Researcher: The target is an N-acetyltransferase domain-containing protein, with this sequence: MKIRLAAAKDAENVAKIIKRHSQTDYMGYVTFKDTYIRDKMKRNNFFFVALTKDAGASSASEIIVGCIRASIVDIDLAEIRTLCVDEGQREKGIATDLLQTALEFLKKKKMRKIVTRSKADNTVAISLFKKMGFEKEGYFKEHYRKGIDVVQLAKFV

The starting minibinder is: SKNSLAEDYDELAKLIKYLDALAKKSGTGKLTDEELDAAVEKKGPFFDDESKENIKKGWKKDQ

Here is the predicted structure of the unmutated complex.
């Protein structure tokens, strides 16, 4: 397994992995076109992908099994906006490795603060971020839709 | 099962707020299918086609 920065040629496969992990509780799948992903890559958005070799695929092929999106949103403020790992790959530490890679990248970019938002009931995600040094700094009742509370977590670099 | 550990809801939230505001201005709390289609294309052209249909279906159910 390896992790690298995604390039424009990866945009379709990045959109696909985000799509299969984008189901909302009330609207089903909601995700973006590959053209949106490619455009964001030009605008302070950094996608890192985890790749594995699939014995069932053509020989030299690598498949994307995880993705993280880091966004620089101000001079020294960044967000983790997407983090997803395919089922069956979670127990290999891929989410931790993706997040560590993004955090090291953002530290090199001189970010002071890194934030992320999660549904309040997503205890797996919240636990992962806390383990990686994030702390809860905000709670937003029904922020995006009725019945869905959101927490904001932050790490100071 | 779902594997998302962080999701970007900002674009969806902006679109939903826009739809809610349009429906409120109509006086009925509803939009015609044509109005809903146009609003989604105007404020969410970057969602894929399946997502646009899911957003419209979900929004109508919530009304």
């Amino acid at each position: 397994m390896k992790i690298r920065l995604a390039a424009a040629k990866d945009a379709e496969n990045v959109a696909k992995i985000i799509k299969r992990h984008s189901q909302t509780d009330y609207m089903g799948y909601v995700t973006f076109k590959d053209t949106y992903i490619r455009d964001k890559m030009k605008r302070n958005n950094f996608f890192f992908v985890a790749l594995t070799k699939d014995a069932g695929a053509s020989s030299a092929s690598e498949i994307i099994v995880g993705c993280i999106r880091a966004s620089i949103v101000d001079i020294d403020l960044a967000e983790i906006r997407t983090l997803c790992v395919d089922e069956g790959q979670r127990e290999k530490g891929i989410a931790t490795d993706l997040l560590q890679t993004a955090l090291e990248f953002l530290k090199k970019k001189k970010m002071r603060k890194i934030v992320t938002r999660s549904k309040a009931d997503n205890t797996v995600a919240i636990s992962l971020f806390k383990k990686m040094g994030f702390e809860k700094e905000g709670y937003f009742k029904e922020h995006y839709r009725k019945g869905i509370d959101v927490v904001q977590l932050a790490k100071f670099v | 099962s779902k594997n998302s550990l962080a999701e970007d809801y900002d674009e969806l939230a902006k679109l939903i707020k826009y739809l809610d505001a349009l429906a409120k201005k109509s006086g009925t709390g509803k939009l015609t299918d044509e109005e809903l289609d146009a609003a989604v294309e105007k404020k969410g052209p970057f969602f894929d086609d399946e997502s646009k249909e899911n957003i419209k279906k979900g929004w109508k159910k919530d009304q």

Modeller: Every structure and outcome here is a computed prediction, and none is a measurement.

Researcher: What happens with D20→P, in the binder's first helix?

Modeller: D20 only grazes target R145. The mutation is expected to hurt, so the parent sequence stays. The design has no reliable placement on the target. Proline lacks a backbone NH and probably disrupts the helix.

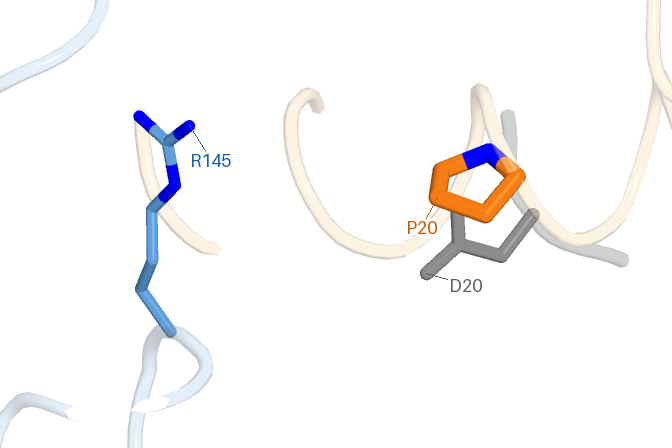
D20→P near target R145, with the old side chain gray, the new one orange and the target blue. Dashes in these pictures mark polar contacts in a single prediction; the text follows the consensus of the predictions, so the two can differ.

Researcher: And N54→G, in the binder's third helix?

Modeller: N54 hydrogen-bonds to the backbone of target Y29. Predicted affinity decreases, and the binding mode becomes uncertain. Glycine cannot make that side-chain bond and may also loosen the helix.

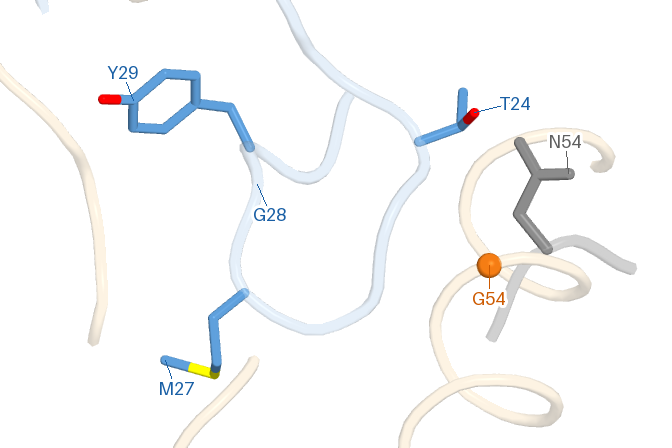
N54→G with target T24, M27, G28 and Y29.

Researcher: What about Y9→W and E11→Y in the first helix, with F46→I in a loop?

Modeller: Y9 rests against target K119 and Y144, and E11 against target F32. F46 touches target F32 and Y36 and pairs backbones with K33. The calculation disfavors this design and gives it no dependable pose. Larger rings might crowd the interface, but the mutations cannot be judged separately.

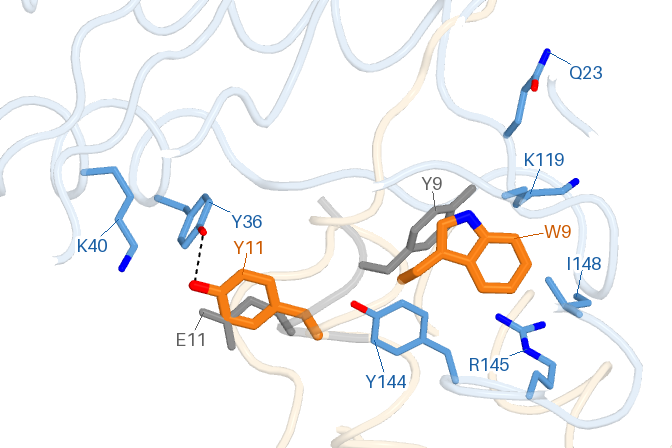
Y9→W and E11→Y with target residues including Y36, K119 and Y144.

Researcher: How does K2→R fare, in the binder's N-terminal loop?

Modeller: The backbone of K2 hydrogen-bonds to target R90. Predicted affinity is about unchanged, so lysine stays. The arginine's backbone bonds to target Q23 instead, and binder N3 loses contact with target H21. Either long, positive side chain seems acceptable.

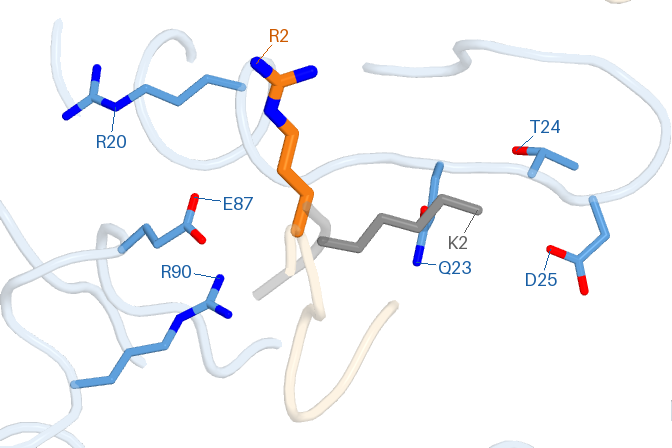
K2→R with target residues including Q23 and R90.

Researcher: Suppose the binder takes D48→Q just before the third helix, and K52→Q and N54→R within it.

Modeller: D48 forms a salt bridge with target K19 and pairs backbones with target T31. K52 sits near the like charge of target K33, and N54 bonds to target Y29. This design is expected to be a much weaker binder, with no trustworthy pose. Losing the salt bridge and the asparagine's bond could outweigh any relief of repulsion.

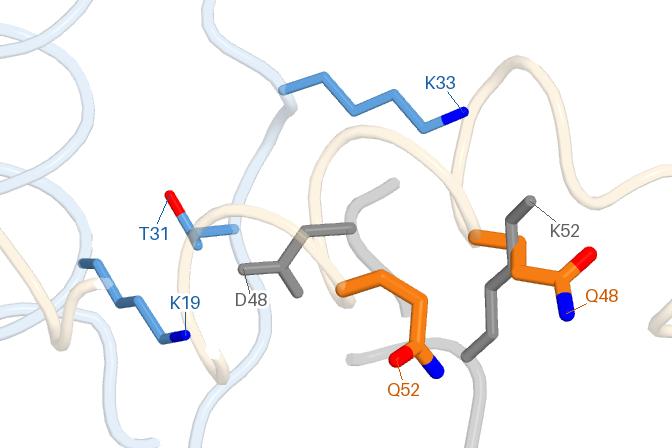
D48→Q and K52→Q laid onto the earlier pose, with target K19, T31 and K33.

Researcher: What does A6→V do in the N-terminal loop?

Modeller: A6 nestles against target T82, L83 and F129, pairing backbones with L83. The mutation is expected to help, and it enters the parent sequence. Valine keeps those contacts and adds target R81, while a bond to target N122 passes from binder S4 to L5. The slightly larger hydrophobic group probably fills the pocket better, and its branching suits an extended backbone beside a strand.

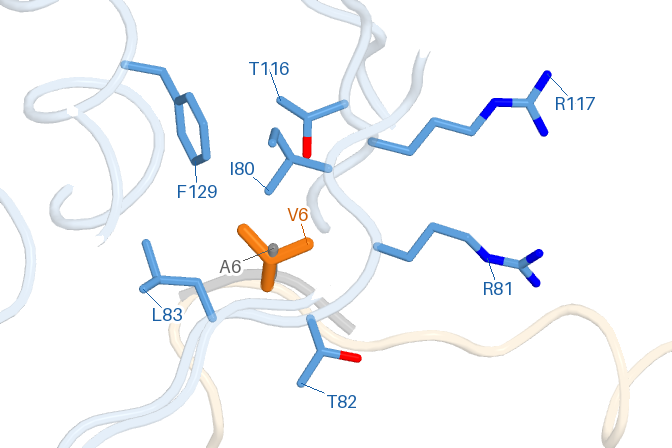
A6→V with target residues including R81, T82, L83 and F129.

Researcher: And L12→D, in the first helix?

Modeller: L12 lies against target M27 and V30. Predicted affinity decreases sharply, and no clear binding mode emerges. The likely cause is the cost of burying a charge against nonpolar side chains.

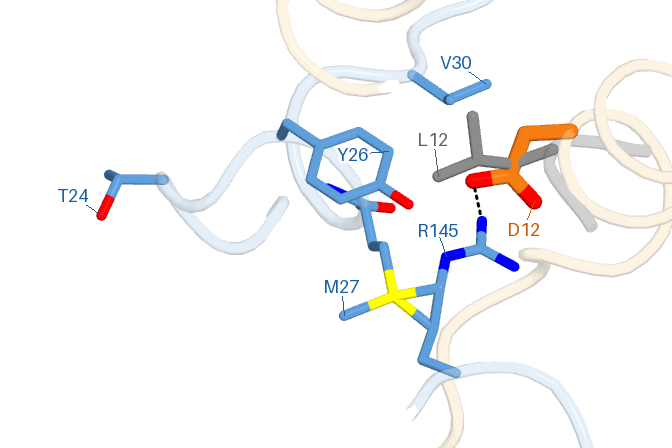
L12→D with target residues including Y26, M27 and V30.

Researcher: What about S1→Y, N3→K and E7→Q together, all in the N-terminal loop?

Modeller: In the parent sequence, S1 brushes target E87, N3 bonds through its backbone to target R90, and E7 skims target H21, Q23, R81 and K119. The calculation favors this design, and all three mutations carry forward. K3 touches target Q23 and forms a salt bridge with D25, despite the target's positive K119 nearby. Q7 meets target S22 and bonds to its backbone, while Y1 makes only faint contacts. The new polar pairings plausibly help, though no single mutation can take the credit.

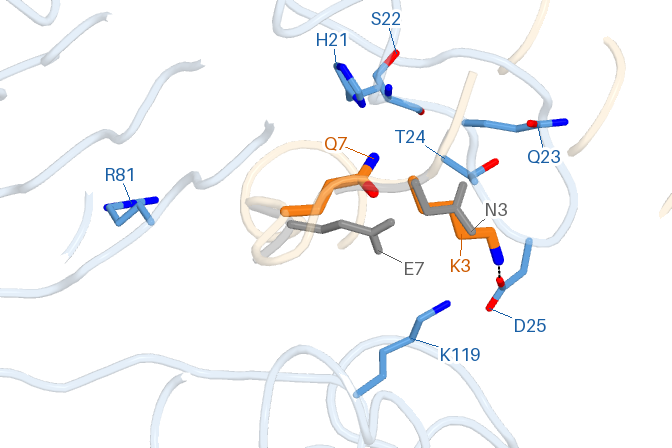
E7→Q and N3→K with target residues including S22, Q23, D25 and K119.

Researcher: How does S4→L do in that loop?

Modeller: S4 hydrogen-bonds to the backbone of target H21 through both its backbone and its hydroxyl. Leucine is expected to hurt considerably. It touches target H21 and C84, but binder K3 loses target Q23 and D25, and binder L5 loses target A125. The added bulk may push the loop out of position.

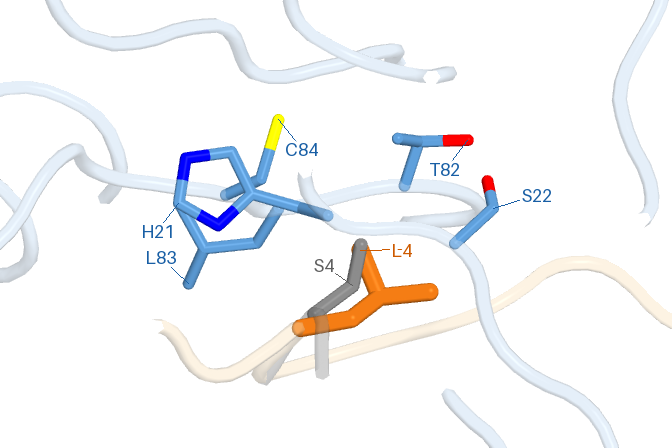
S4→L with target residues including H21 and C84.

Researcher: And the binder's V6→F?

Modeller: V6 sits among target R81, T82, L83 and F129. This mutation is strongly disfavored by the calculation. The ring meets target R81, R117 and S118, and the backbone pairing with target L83 disappears, as does binder K3's salt bridge. The pocket apparently has room for valine but not phenylalanine.

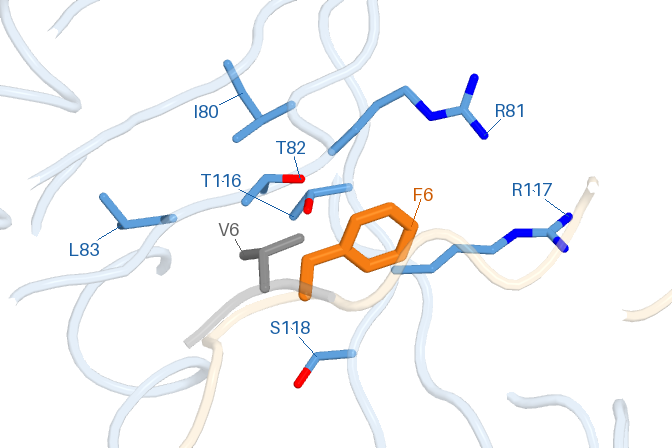
V6→F with target residues including R81, L83, R117 and S118.

Researcher: What of Y1→F and L5→V in the loop, plus E50→D in the third helix?

Modeller: Y1 lightly touches target R20, H21 and Q23. L5 lies against target L83, V124 and A125, and E50 forms a salt bridge with target K19. The design is expected to be a weaker binder. F1 finds no lasting partner, V5 keeps its backbone bonds but loses the packing, and D50 hardly reaches target K19. Shorter side chains at 5 and 50 may both contribute.

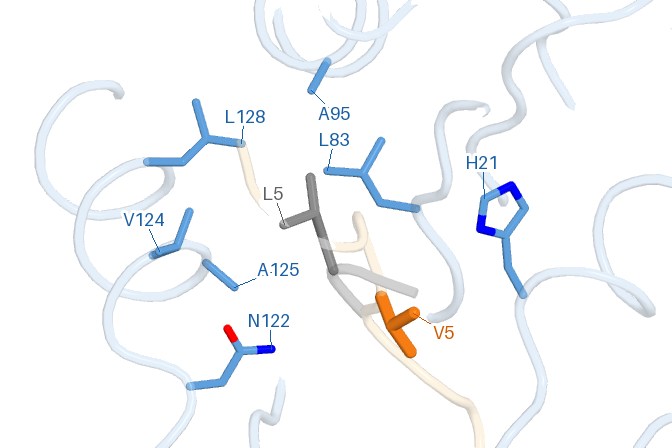
L5→V with target residues including L83, N122, V124 and A125.

Researcher: What happens with S4→A?

Modeller: Binder S4 holds the backbone of target H21, partly through its hydroxyl. Predicted affinity increases, and A4 joins the parent sequence. Alanine keeps the backbone pairing, binder K2 gains backbone bonds with target R20 and S22, and binder Y1 reaches target K19. Given the leucine result, small size seems to matter more than the hydroxyl, perhaps letting the loop settle closer.

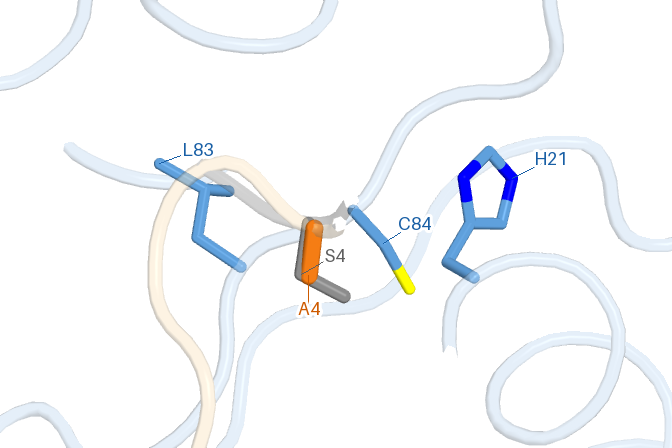
S4→A with target H21, L83 and C84.

Researcher: And L12→F, in the first helix?

Modeller: L12 now contacts target Y26 and V30. Phenylalanine is expected to make a far weaker binder. It keeps both contacts and adds target R145, but binder Y1 loses target K19, and binder K2 loses its bonds to target R20 and S22. The local contacts do not explain the drop, though the ring might shift how the whole binder sits.

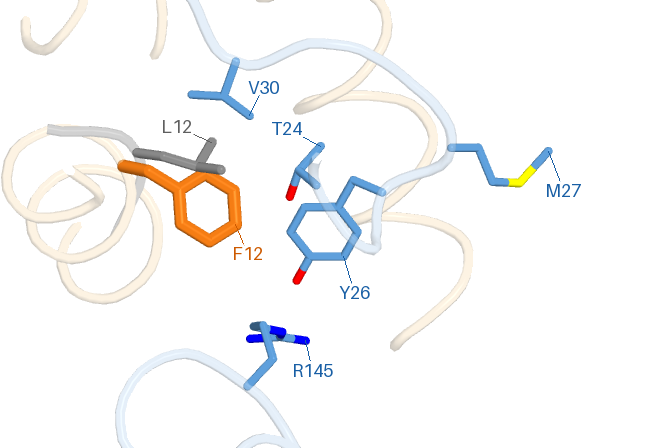
L12→F with target residues including Y26, V30 and R145.

Researcher: How about Y1→Q, A21→S and F46→D?

Modeller: Y1 leans on target K19, R20 and Y29. A21, in the first helix, has no consistent target partner, and F46 touches target F32 and Y36. The calculation has no real preference, so the parent sequence stays. Q1 moves to target H21, E87 and R90, and S21 remains uninvolved. D46 loses target F32 but keeps Y36 and the backbone pairing with K33. Neither aromatic ring appears indispensable, although opposing effects could cancel.

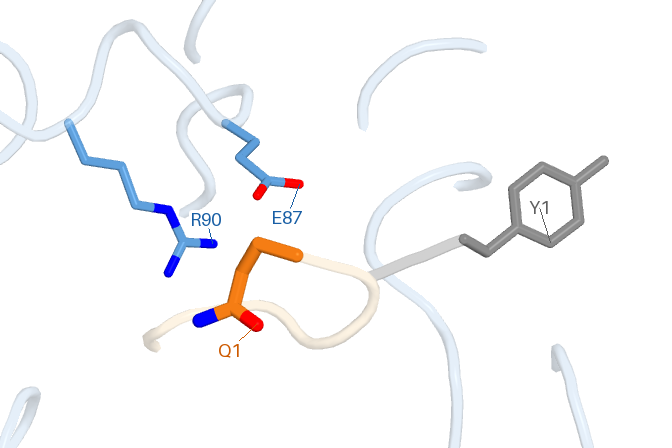
Y1→Q with target E87 and R90, the old binder laid onto the new pose.

Researcher: What does I55→M do in the third helix?

Modeller: I55 presses against target M27 and V30. Predicted affinity decreases greatly. Methionine retains only M27, and binder Y1 and K2 both lose target R20. The compact, branched isoleucine probably fits this patch better than a flexible chain.

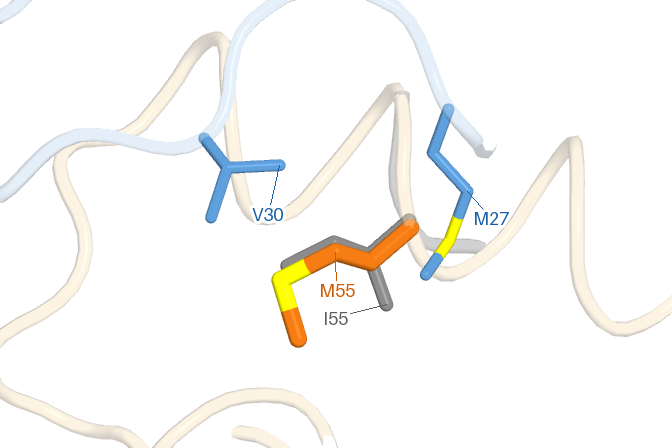
I55→M with target M27 and V30.

Researcher: And Y1→Q, K3→N and V6→A in the N-terminal loop?

Modeller: Y1 touches target K19, R20 and Y29, K3 pairs with target D25, and V6 fills the pocket by target L83. The combination is expected to hurt. Q1 only grazes target R90. N3 contacts target H21, Q23 and R90 without a salt bridge, A6 loses target R81, and binder K2 loses its backbone pairings. The earlier gain from valine suggests that reversing it accounts for part of the loss.

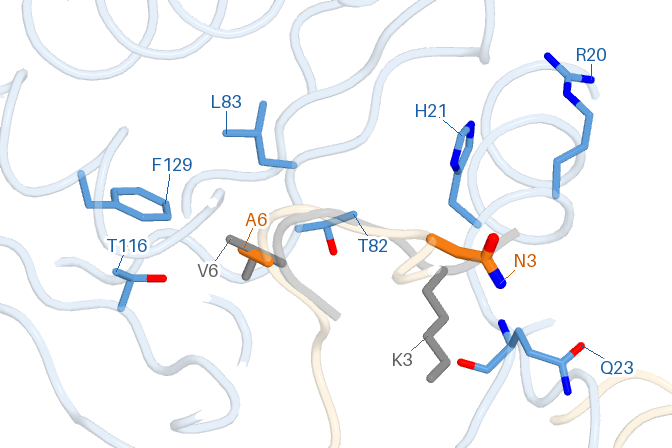
V6→A and K3→N with target residues including H21, Q23, L83 and F129.

Researcher: What about S51→E, in the third helix?

Modeller: S51 sits against target V30 and hydrogen-bonds to the backbone of target T31. The calculation heavily disfavors glutamate and cannot place the binder reliably. A long, charged side chain probably does not fit so close to the target's backbone.

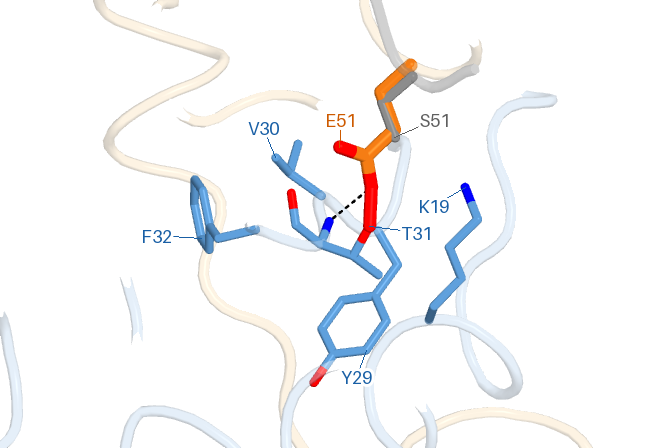
S51→E with target residues including V30 and T31.

Researcher: How do E11→Q, L12→M and F46→Y fare together?

Modeller: E11 and F46 both touch target F32 and Y36, with E11 also hydrogen-bonding to Y36. L12 contacts target Y26 and V30. A much weaker binder is expected. Q11 keeps the packing but loses the hydrogen bond, M12 trades target V30 for M27, and Y46 trades target F32 for T35. Since position 46 tolerates aspartate in another combination, the helix mutations may matter more, but none is isolated.

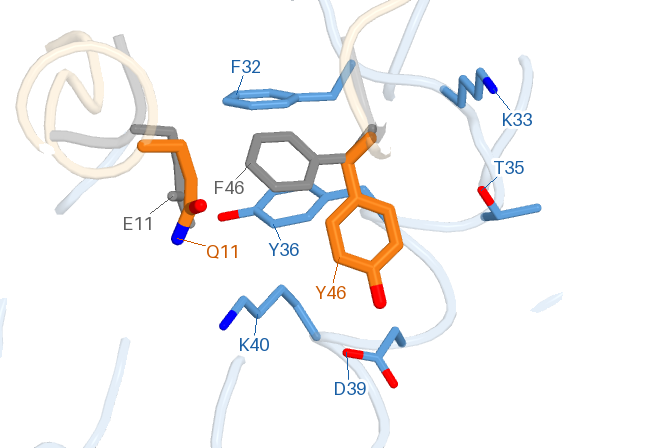
F46→Y and E11→Q with target residues including F32, T35 and Y36.

Researcher: And I16→H in the first helix, with F46→T and S51→A?

Modeller: I16 rests on target M27, F46 on target F32 and Y36, and S51 on target V30 while bonding to T31. Predicted affinity decreases steeply. H16 merely brushes target R145, T46 loses target F32, and A51 touches target Y29 with no hydrogen bond. Poorer hydrophobic coverage and the missing hydroxyl could each contribute.

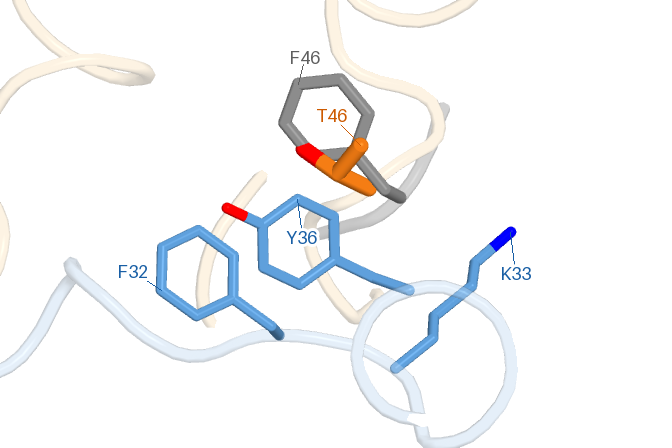
F46→T with target F32, K33 and Y36.

Researcher: Which design is best overall?

Modeller: The one carrying S1→Y, N3→K, S4→A, A6→V and E7→Q. It has a confidently modelled interface and is expected to be a much stronger binder than the start. Its sequence is: YKKALVQDYDELAKLIKYLDALAKKSGTGKLTDEELDAAVEKKGPFFDDESKENIKKGWKKDQ

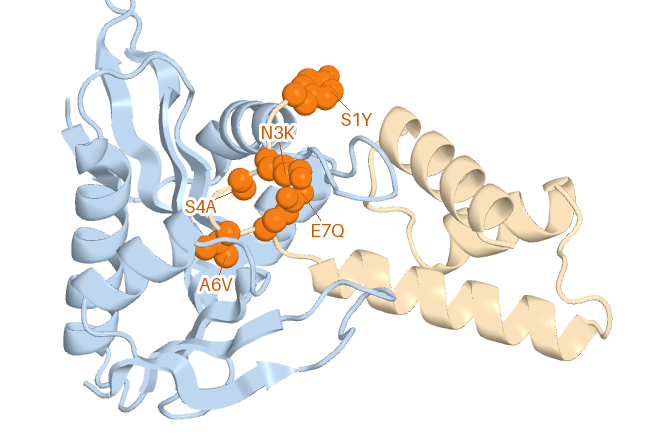
The whole final complex, with the target pale blue, the binder pale orange and the side chains that differ from the start as orange spheres.

Researcher: What does this target want from a binder?

Modeller: The predictions favor an N-terminal loop that pairs backbones with target R20 through Q23, R81 and L83. Size matters there: alanine suits binder position 4 and valine suits 6, while leucine at 4 and phenylalanine at 6 are strongly disfavored. Binder K3, L5 and Q7 are supported only by combined mutations, and positions 1 and 2 look more tolerant.

The predictions also favor keeping the aliphatic L12 and I55 against the target's Y26, M27 and V30 patch, and the small, polar S51 and N54 bonded to its backbone. In the model, binder D8, D10, D48 and E50 pair with the target's positive R69, R81 and K19, though none is mutated alone. What the predictions advise against is a negative charge or a ring at 12, methionine at 55, glutamate at 51, and helix-weakening residues such as proline at 20 or glycine at 54.